A nanobody against a DUF2218 domain-containing protein

The target is a DUF2218 domain-containing protein from an unclassified member of the Porticoccaceae. Its sequence, possibly one domain of the whole, is: MQIATSCFETLKAISYLKKFCRHFAHKLPTKFDHTGGYVDFPFGDCWLRIKGNVITIRLEAETSDSLAKMEGVVGSHMERFAFRDEVKLSWVRQ

The binder is a nanobody that starts as: EVQLQASGGGLVQPGGSLRLSCAASGITSRIIYMSWYRQAPGKQREVVATIFRNGRLLYQDSVEGRFTISRDMAKNTVYLQMNSLKPEDTAVYFCNAYVGRGGRKDYWGQGTQVTVSS

Modelled complex:
Amino acid sequence: MQIATSCFETLKAISYLKKFCRHFAHKLPTKFDHTGGYVDFPFGDCWLRIKGNVITIRLEAETSDSLAKMEGVVGSHMERFAFRDEVKLSWVRQ
Amino acid sequence: EVQLQASGGGLVQPGGSLRLSCAASGITSRIIYMSWYRQAPGKQREVVATIFRNGRLLYQDSVEGRFTISRDMAKNTVYLQMNSLKPEDTAVYFCNAYVGRGGRKDYWGQGTQVTVSS
Repeated sequence: MQIATSCFETLKAISYLKKFCRHFAHKLPTKFDHTGGYVDFPFGDCWLRIKGNVITIRLEAETSDSLAKMEGVVGSHMERFAFRDEVKLSWVRQ
Repeated sequence: EVQLQASGGGLVQPGGSLRLSCAASGITSRIIYMSWYRQAPGKQREVVATIFRNGRLLYQDSVEGRFTISRDMAKNTVYLQMNSLKPEDTAVYFCNAYVGRGGRKDYWGQGTQVTVSS
């Protein structure tokens, strides 16, 4: 199991989480509310959580290559939704 | 592959309590989350509560504070403790399990009737 985590602080945490999850719900099994979410990627699991003003994203995949694909897809989409906050995600691998 | 057996429904007065059980069997290690749904006559089935593999819980707003979802990992069983029941909680309650990646499939148990008399 390969794991990567990223987090960032924003006053718009709930809005960004909802935009992110609604986007992927069109194509992928997704379940979420205002406190967190889950997206079932073909190549791994994406977990989102809000505590206060911090969004934490945890990615789980079987291989390092799949994890890298997830970091790319998840990172680019979240950075796009959080454009006004100029968010850039950095990933910590376990 | 995954089979679900739901039980615990019944007739109660407003303000009463019930505990629903959902026992899972088969290849349960691939379950990502389990949920309770309910369906009232003439309405669409709606999610009530969810417990994820990582322990995270979700609740529908109308039941938060009154209902508690929990699990017994040793028995592969999920529970829904329903307190402060109201007539609008009257519905058939269904247990659901979602198997991710590879399966991407929802499994459903038989419904159990909960009736809260006015």

The site lies mostly on the target's beta strands. It combines the aromatic rings of Tyr38 and Trp47 with basic Lys31 and Arg49 and acidic Asp33, Asp40 and Asp45, while loops supply Pro29 and Thr35.

Residues are numbered sequentially along each chain, with no antibody scheme. Every structure and outcome here reflects a prediction model's view of the interface rather than a laboratory measurement.

Round 1 introduces I32T into CDR1 of the starting design, and the change is predicted to tighten binding. The binder's Ile32 rests against target Tyr38 and Trp47; the smaller threonine keeps only Tyr38, while framework Tyr37 gains a hydrogen bond to target Lys31. Less bulk may let the nanobody settle differently on the strands. This variant becomes the running best.

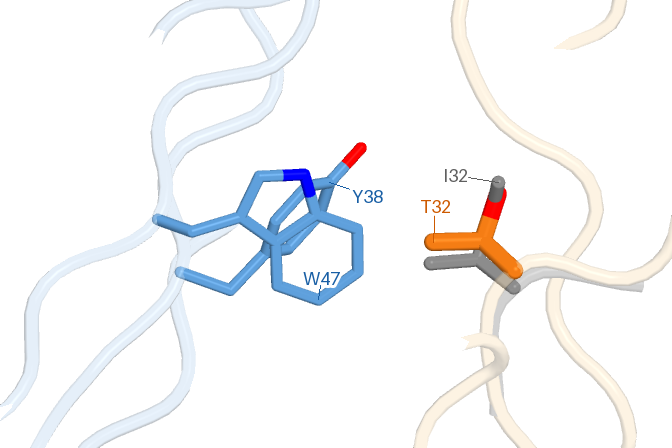
I32T beside target Tyr38 and Trp47, with the old side chain gray, the new one orange and target residues blue. Throughout, dashed lines are the polar contacts of just the one model drawn; the discussion ignores those that don't recur across predictions.

Round 2 tries N54E in CDR2, and the predicted interface is worse than that of the running best. Glutamate keeps the asparagine's contact with target Trp47 and adds a salt bridge to target Arg49, but binder Arg56 stops packing against target Thr35. The new ion pair may not repay the cost of desolvating it and disturbing a neighbor.

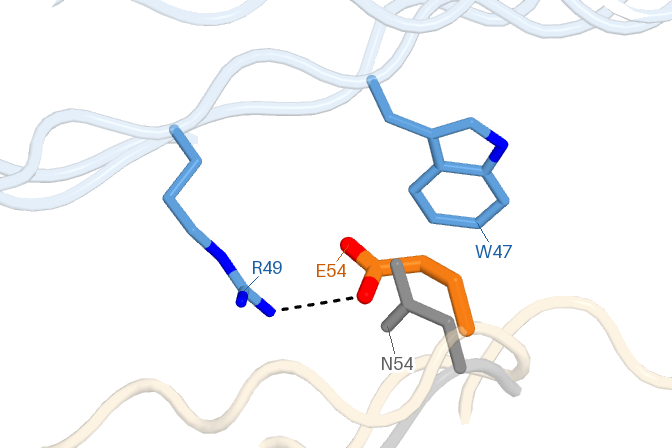
N54E with target Trp47 and Arg49.

In round 3, the CDR2 variant F52M shows reduced binding in the model. Phenylalanine touches target Lys31, Tyr38 and Trp47, whereas methionine reaches only the aromatic pair. Binder Arg53 gains contact with Trp47, but binder Thr50 leaves Lys31 and binder Arg101 loses its backbone hydrogen bond to target Asp40. A flexible, unbranched chain may brace this region less well.

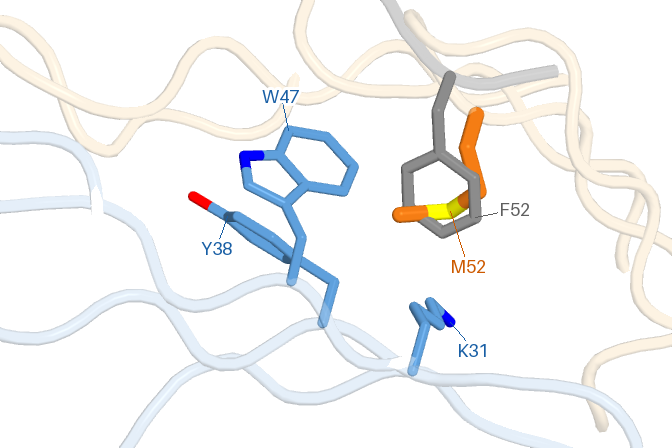
F52M with target Lys31, Tyr38 and Trp47.

In round 4, S35T in CDR1 appears detrimental to predicted binding. Serine and threonine both merely graze target Lys31, and binder Arg56 trades packing against target Thr35 for Arg49. These contacts do not clearly explain the loss.

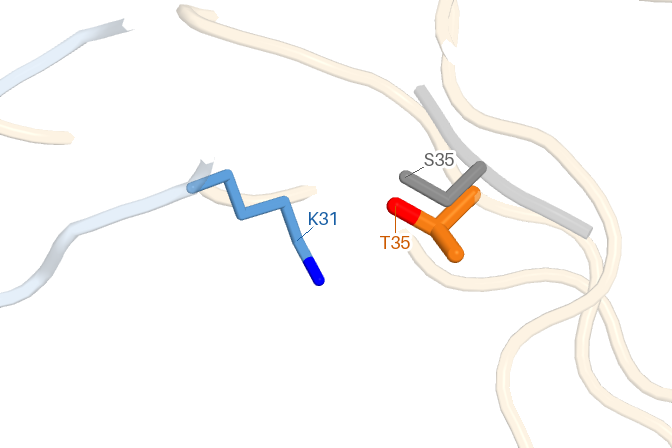
S35T near target Lys31.

Round 5 builds T32V+R101K into the running best, and the pair is predicted to loosen binding greatly. Beforehand, binder Thr32 touches target Tyr38, while Arg101 in CDR3 hydrogen-bonds through its backbone to target Asp40, lies against Gly44 and pairs with Glu62. The variant cannot be placed reliably on the target. Losing either the hydroxyl or the broad guanidinium group could be responsible.

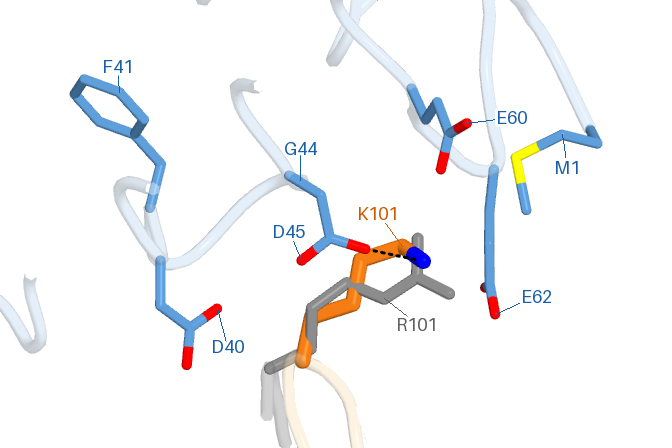
R101K with target residues including Asp40, Gly44, Asp45 and Glu62.

Round 6 tries Y98W in CDR3, and the computed interface is far worse than that of the running best. The tyrosine lies against target Pro29 and Asp40 and hydrogen-bonds to the latter. With tryptophan, no dependable binding arrangement emerges, plausibly because the indole is wider and lacks the hydroxyl.

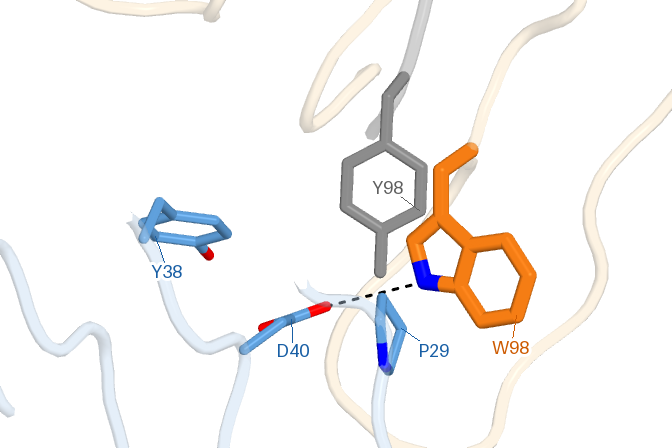
Y98W with target Pro29, Tyr38 and Asp40.

In round 7, the CDR2 variant L58F shows sharply reduced predicted binding. Leucine fits along target Lys31, Phe32 and Asp33, whereas phenylalanine leaves the binder's placement uncertain. This stretch of strand may not accommodate a larger, rigid ring.

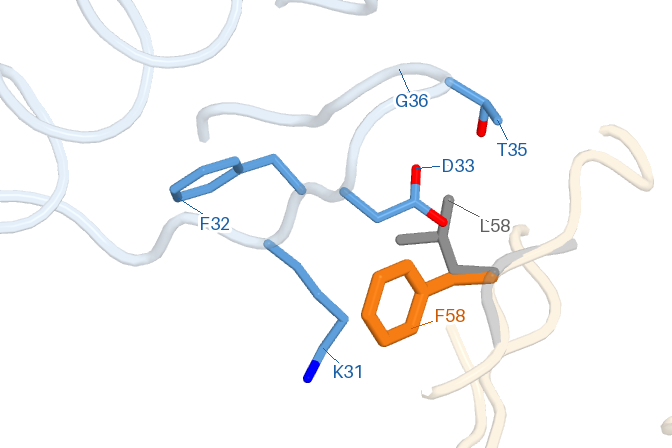
L58F laid onto the earlier design's pose, near target Lys31, Phe32 and Asp33.

In round 8, R104Y in CDR3 appears highly detrimental to modelled binding. The arginine touches target Pro29 and holds target Asp40 by both a salt bridge and a hydrogen bond to its backbone. Tyrosine cannot supply the positive charge, which may be why the model finds no convincing complex.

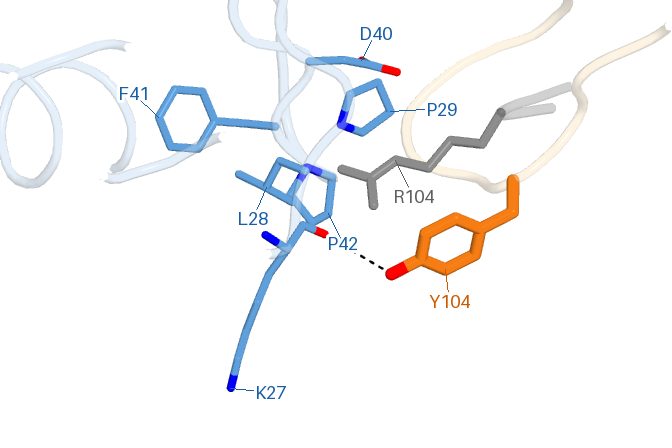
R104Y with target residues including Pro29, Asp40 and Pro42.

Round 9 puts L58R into the running best, and the change is expected to loosen binding greatly. The leucine's fit against target Lys31, Phe32 and Asp33 gives way to an unresolved docking. Although Asp33 offers a possible partner, a long cation seems a poor substitute for compact hydrocarbon beside Lys31.

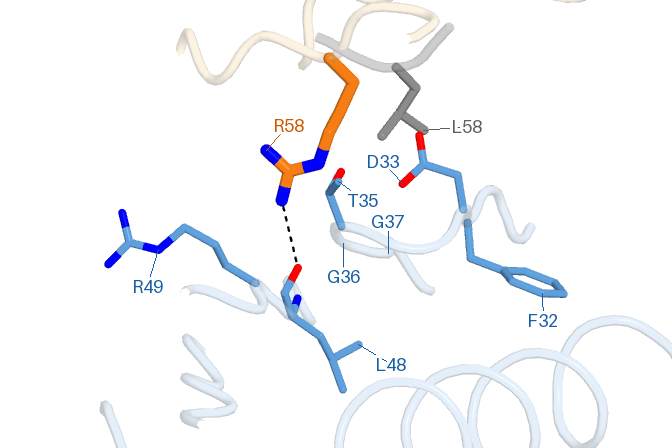
L58R with target residues including Phe32, Asp33 and Arg49.

Round 10 tries R56H in CDR2, and the predicted interface is far better than that of the running best. Histidine gives up the arginine's salt bridge to target Asp33 and its contact with Gly36, keeps the hydrogen bonds to Thr35, and adds one to Arg49. Binder Phe52 and Arg53 also gain packing against target Gly37 and Trp47, respectively. A compact, largely neutral ring that can accept a hydrogen bond probably suits Arg49 better than another cation does. The running best now carries I32T+R56H.

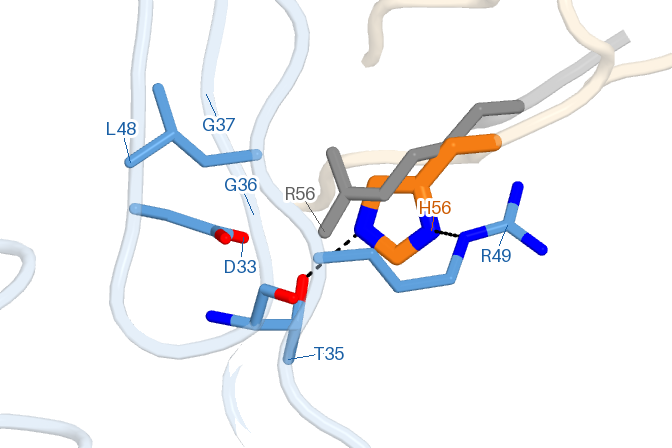
R56H with target residues including Asp33, Thr35 and Arg49.

In round 11, the CDR2 variant T50D+L58W shows greatly reduced binding in the model. Both original residues lean on target Lys31, and the variant has no trustworthy placement. Tryptophan is suspect given the result with phenylalanine, but burying a carboxylate at binder position 50 could also be costly.

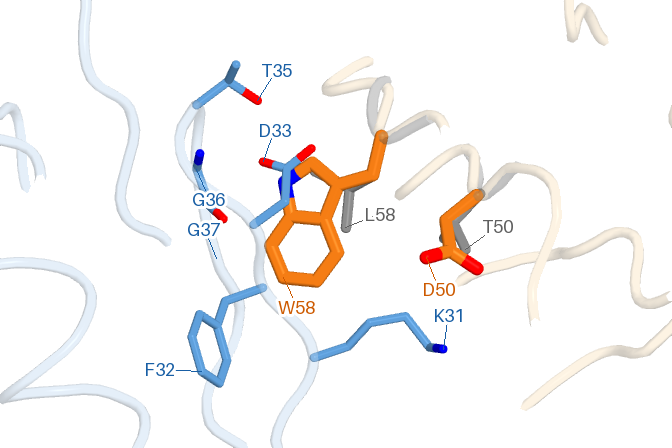
T50D+L58W laid onto the earlier design's pose, near target Lys31, Phe32 and Asp33.

In round 12, R104F appears strongly detrimental to predicted binding. Phenylalanine still touches target Asp40, but the arginine's salt bridge, its hydrogen bond and its contact with target Pro29 are gone. Packing alone seems unable to replace polar recognition of this aspartate.

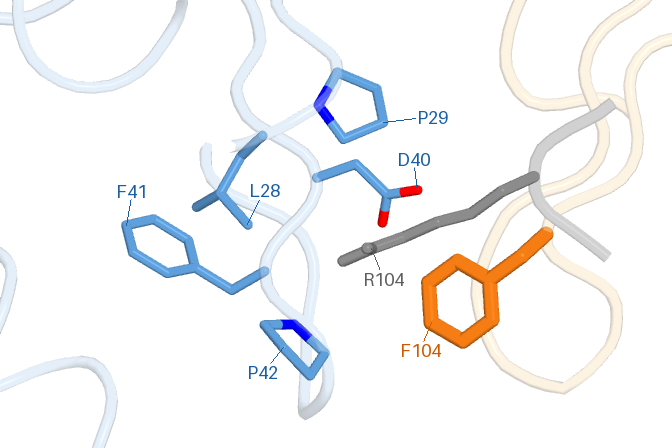
R104F with target residues including Pro29 and Asp40.

Round 13 builds Y33F+N54D into the running best, and the pair is predicted to leave binding about the same. In CDR1, phenylalanine keeps the tyrosine's packing against target Lys31 and Tyr38. Binder Asp54 exchanges contact with target Trp47 for a salt bridge to Arg49, while binder His56 loses its bond to the target's Thr35 backbone and some packing lapses elsewhere. Gains and losses may cancel, and neither change is kept.

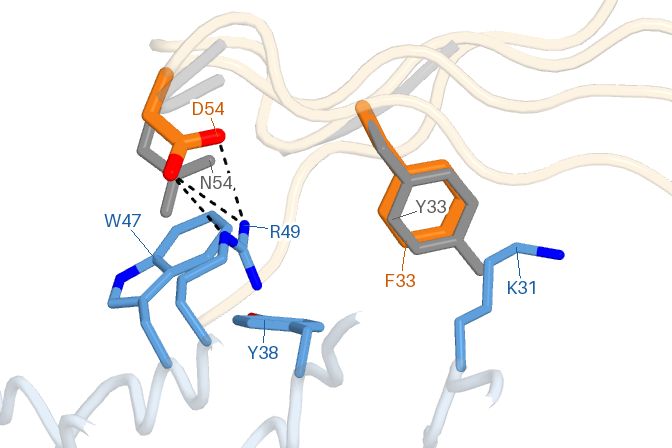
Y33F+N54D with target Lys31, Tyr38, Trp47 and Arg49.

Round 14 tries H56F+L58I, and the modelled interface is far worse than that of the running best. Phenylalanine lies against target Gly36, Gly37 and Arg49 but cannot make the histidine's hydrogen bonds. Isoleucine touches the same target residues as leucine. The missing bonds are a plausible cause, though the altered branching at binder position 58 may contribute.

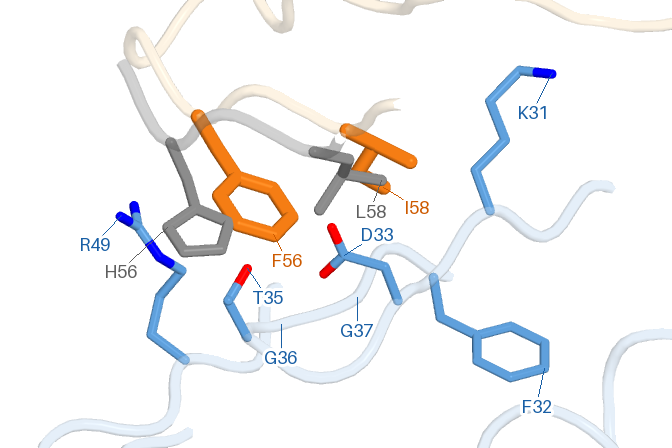
H56F+L58I with target residues including Lys31, Asp33, Thr35 and Arg49.

In round 15, the N54D+H56F variant shows reduced predicted binding. Aspartate stays against target Trp47 and pairs with Arg49, while phenylalanine offers target Thr35 and Arg49 only packing in place of hydrogen bonds. Since N54D is tolerated alongside Y33F, suspicion falls on H56F, although it is not tested alone.

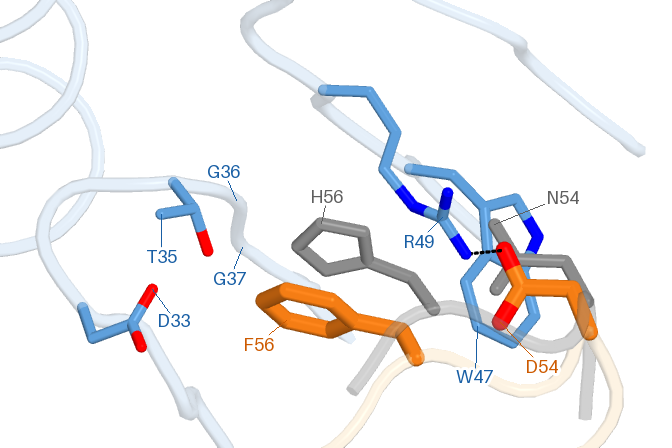
N54D+H56F with target residues including Thr35, Trp47 and Arg49.

In round 16, F52L+G102R appears highly beneficial to predicted binding. Leucine retains target Tyr38 and Trp47 while releasing Lys31 and Gly37, and position 102 in CDR3 has no lasting target contact before or after. Elsewhere, binder Leu58 reaches target Gly36, the backbone of binder Tyr59 hydrogen-bonds to target Asp33, and framework Glu64 bonds to target His34. Binder Thr32 loses a contact it had regained with Trp47, and His56 loses its bond to the target's Thr35 backbone. The pattern suggests a reseating of the nanobody, which cannot be credited to either change alone. Both join the running best.

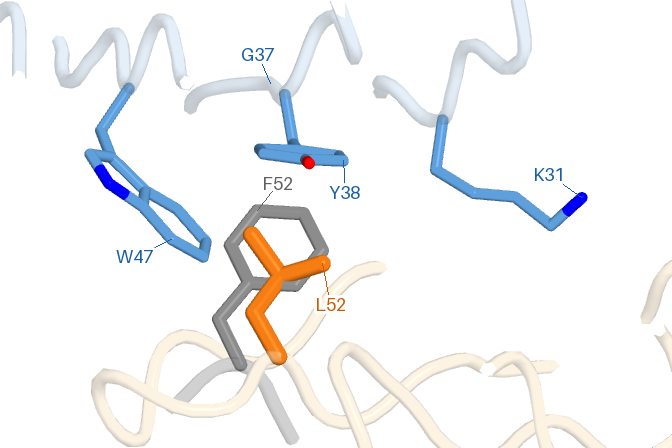
F52L with target Lys31, Gly37, Tyr38 and Trp47.

Round 17 puts T32N+R104H into the running best, and the pair is predicted to loosen binding. Asparagine hydrogen-bonds to target Tyr38 where threonine packed against it. Histidine only brushes target Pro29 and loses the arginine's hold on Asp40. That loss echoes the other replacements of binder Arg104, though T32N may share the cost.

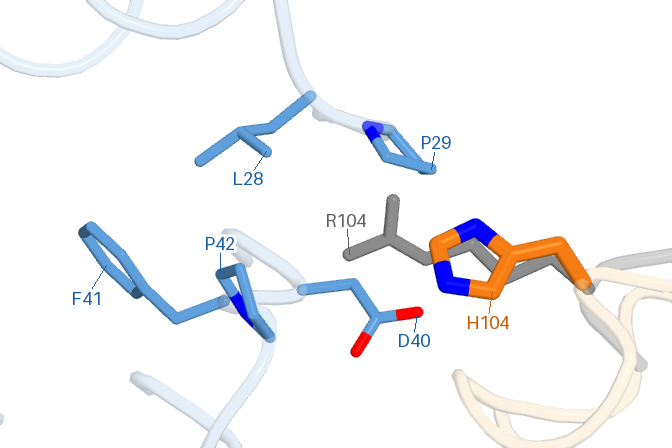
R104H with target residues including Pro29 and Asp40.

Round 18 tries Y33F alone, and the computed interface is about equal to that of the running best. Either ring rests against target Lys31 and Tyr38, so the hydroxyl seems dispensable. The binder keeps its tyrosine.

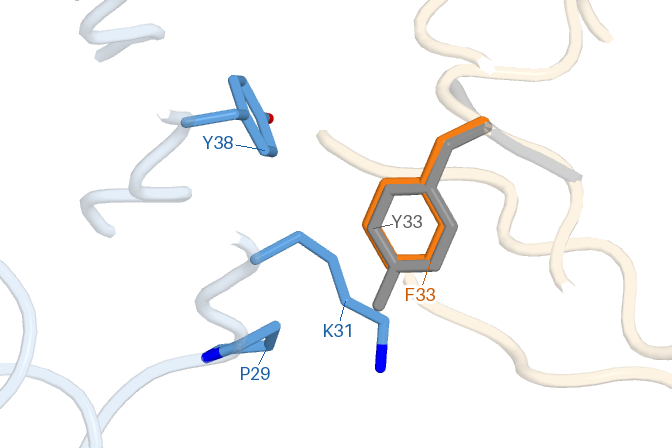
Y33F with target Pro29, Lys31 and Tyr38.

In round 19, the L58G variant shows greatly reduced predicted binding. Leucine covers target Lys31, Phe32, Asp33 and Gly36, whereas glycine scarcely reaches Asp33. Binder Tyr33 and Leu52 also lose target Tyr38. New hydrogen bonds from binder His56 to target Asp33 and Gly36 apparently cannot make up for the missing packing.

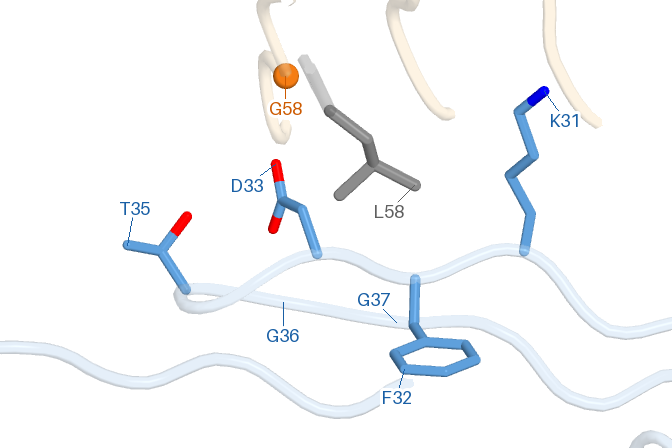
L58G with target residues including Lys31, Phe32, Asp33 and Gly36.

The best design overall carries I32T+F52L+R56H+G102R and is predicted, with a confidently modelled interface, to bind far better than the start. Its sequence is: EVQLQASGGGLVQPGGSLRLSCAASGITSRITYMSWYRQAPGKQREVVATILRNGHLLYQDSVEGRFTISRDMAKNTVYLQMNSLKPEDTAVYFCNAYVGRRGRKDYWGQGTQVTVSS

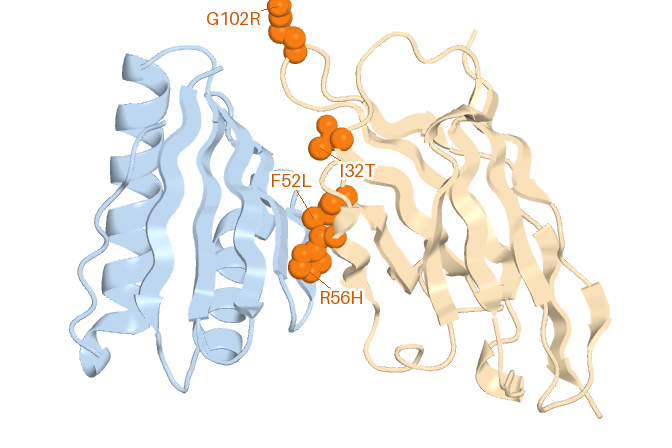
The whole final complex, with the target pale blue, the binder pale orange and the side chains that differ from the start as orange spheres.

Against this target, the predictions favor polar recognition of Asp40 combined with closely fitted packing along the strands. On the binder, that means keeping Tyr98 and Arg104 on the aspartate, probably with Arg101 beside them, and Leu58 against target Lys31, Phe32 and Asp33. Binder position 56 does best with histidine, which hydrogen-bonds to target Thr35 and Arg49. Around target Tyr38 and Trp47, the favored binder residues are a small threonine at 32, either tyrosine or phenylalanine at 33, and leucine at 52, the last supported only in company with Arg102.

The predictions disfavor rings in place of the binder's Arg104, tryptophan at 98, methionine at 52, threonine at 35, and aromatic, positively charged or absent side chains at 58. Phenylalanine at 56 is probably also best avoided. An acid at binder position 54 forms a salt bridge with target Arg49 in every variant that carries one, yet none improves predicted binding, so a new ion pair has to be weighed against the contacts it disturbs.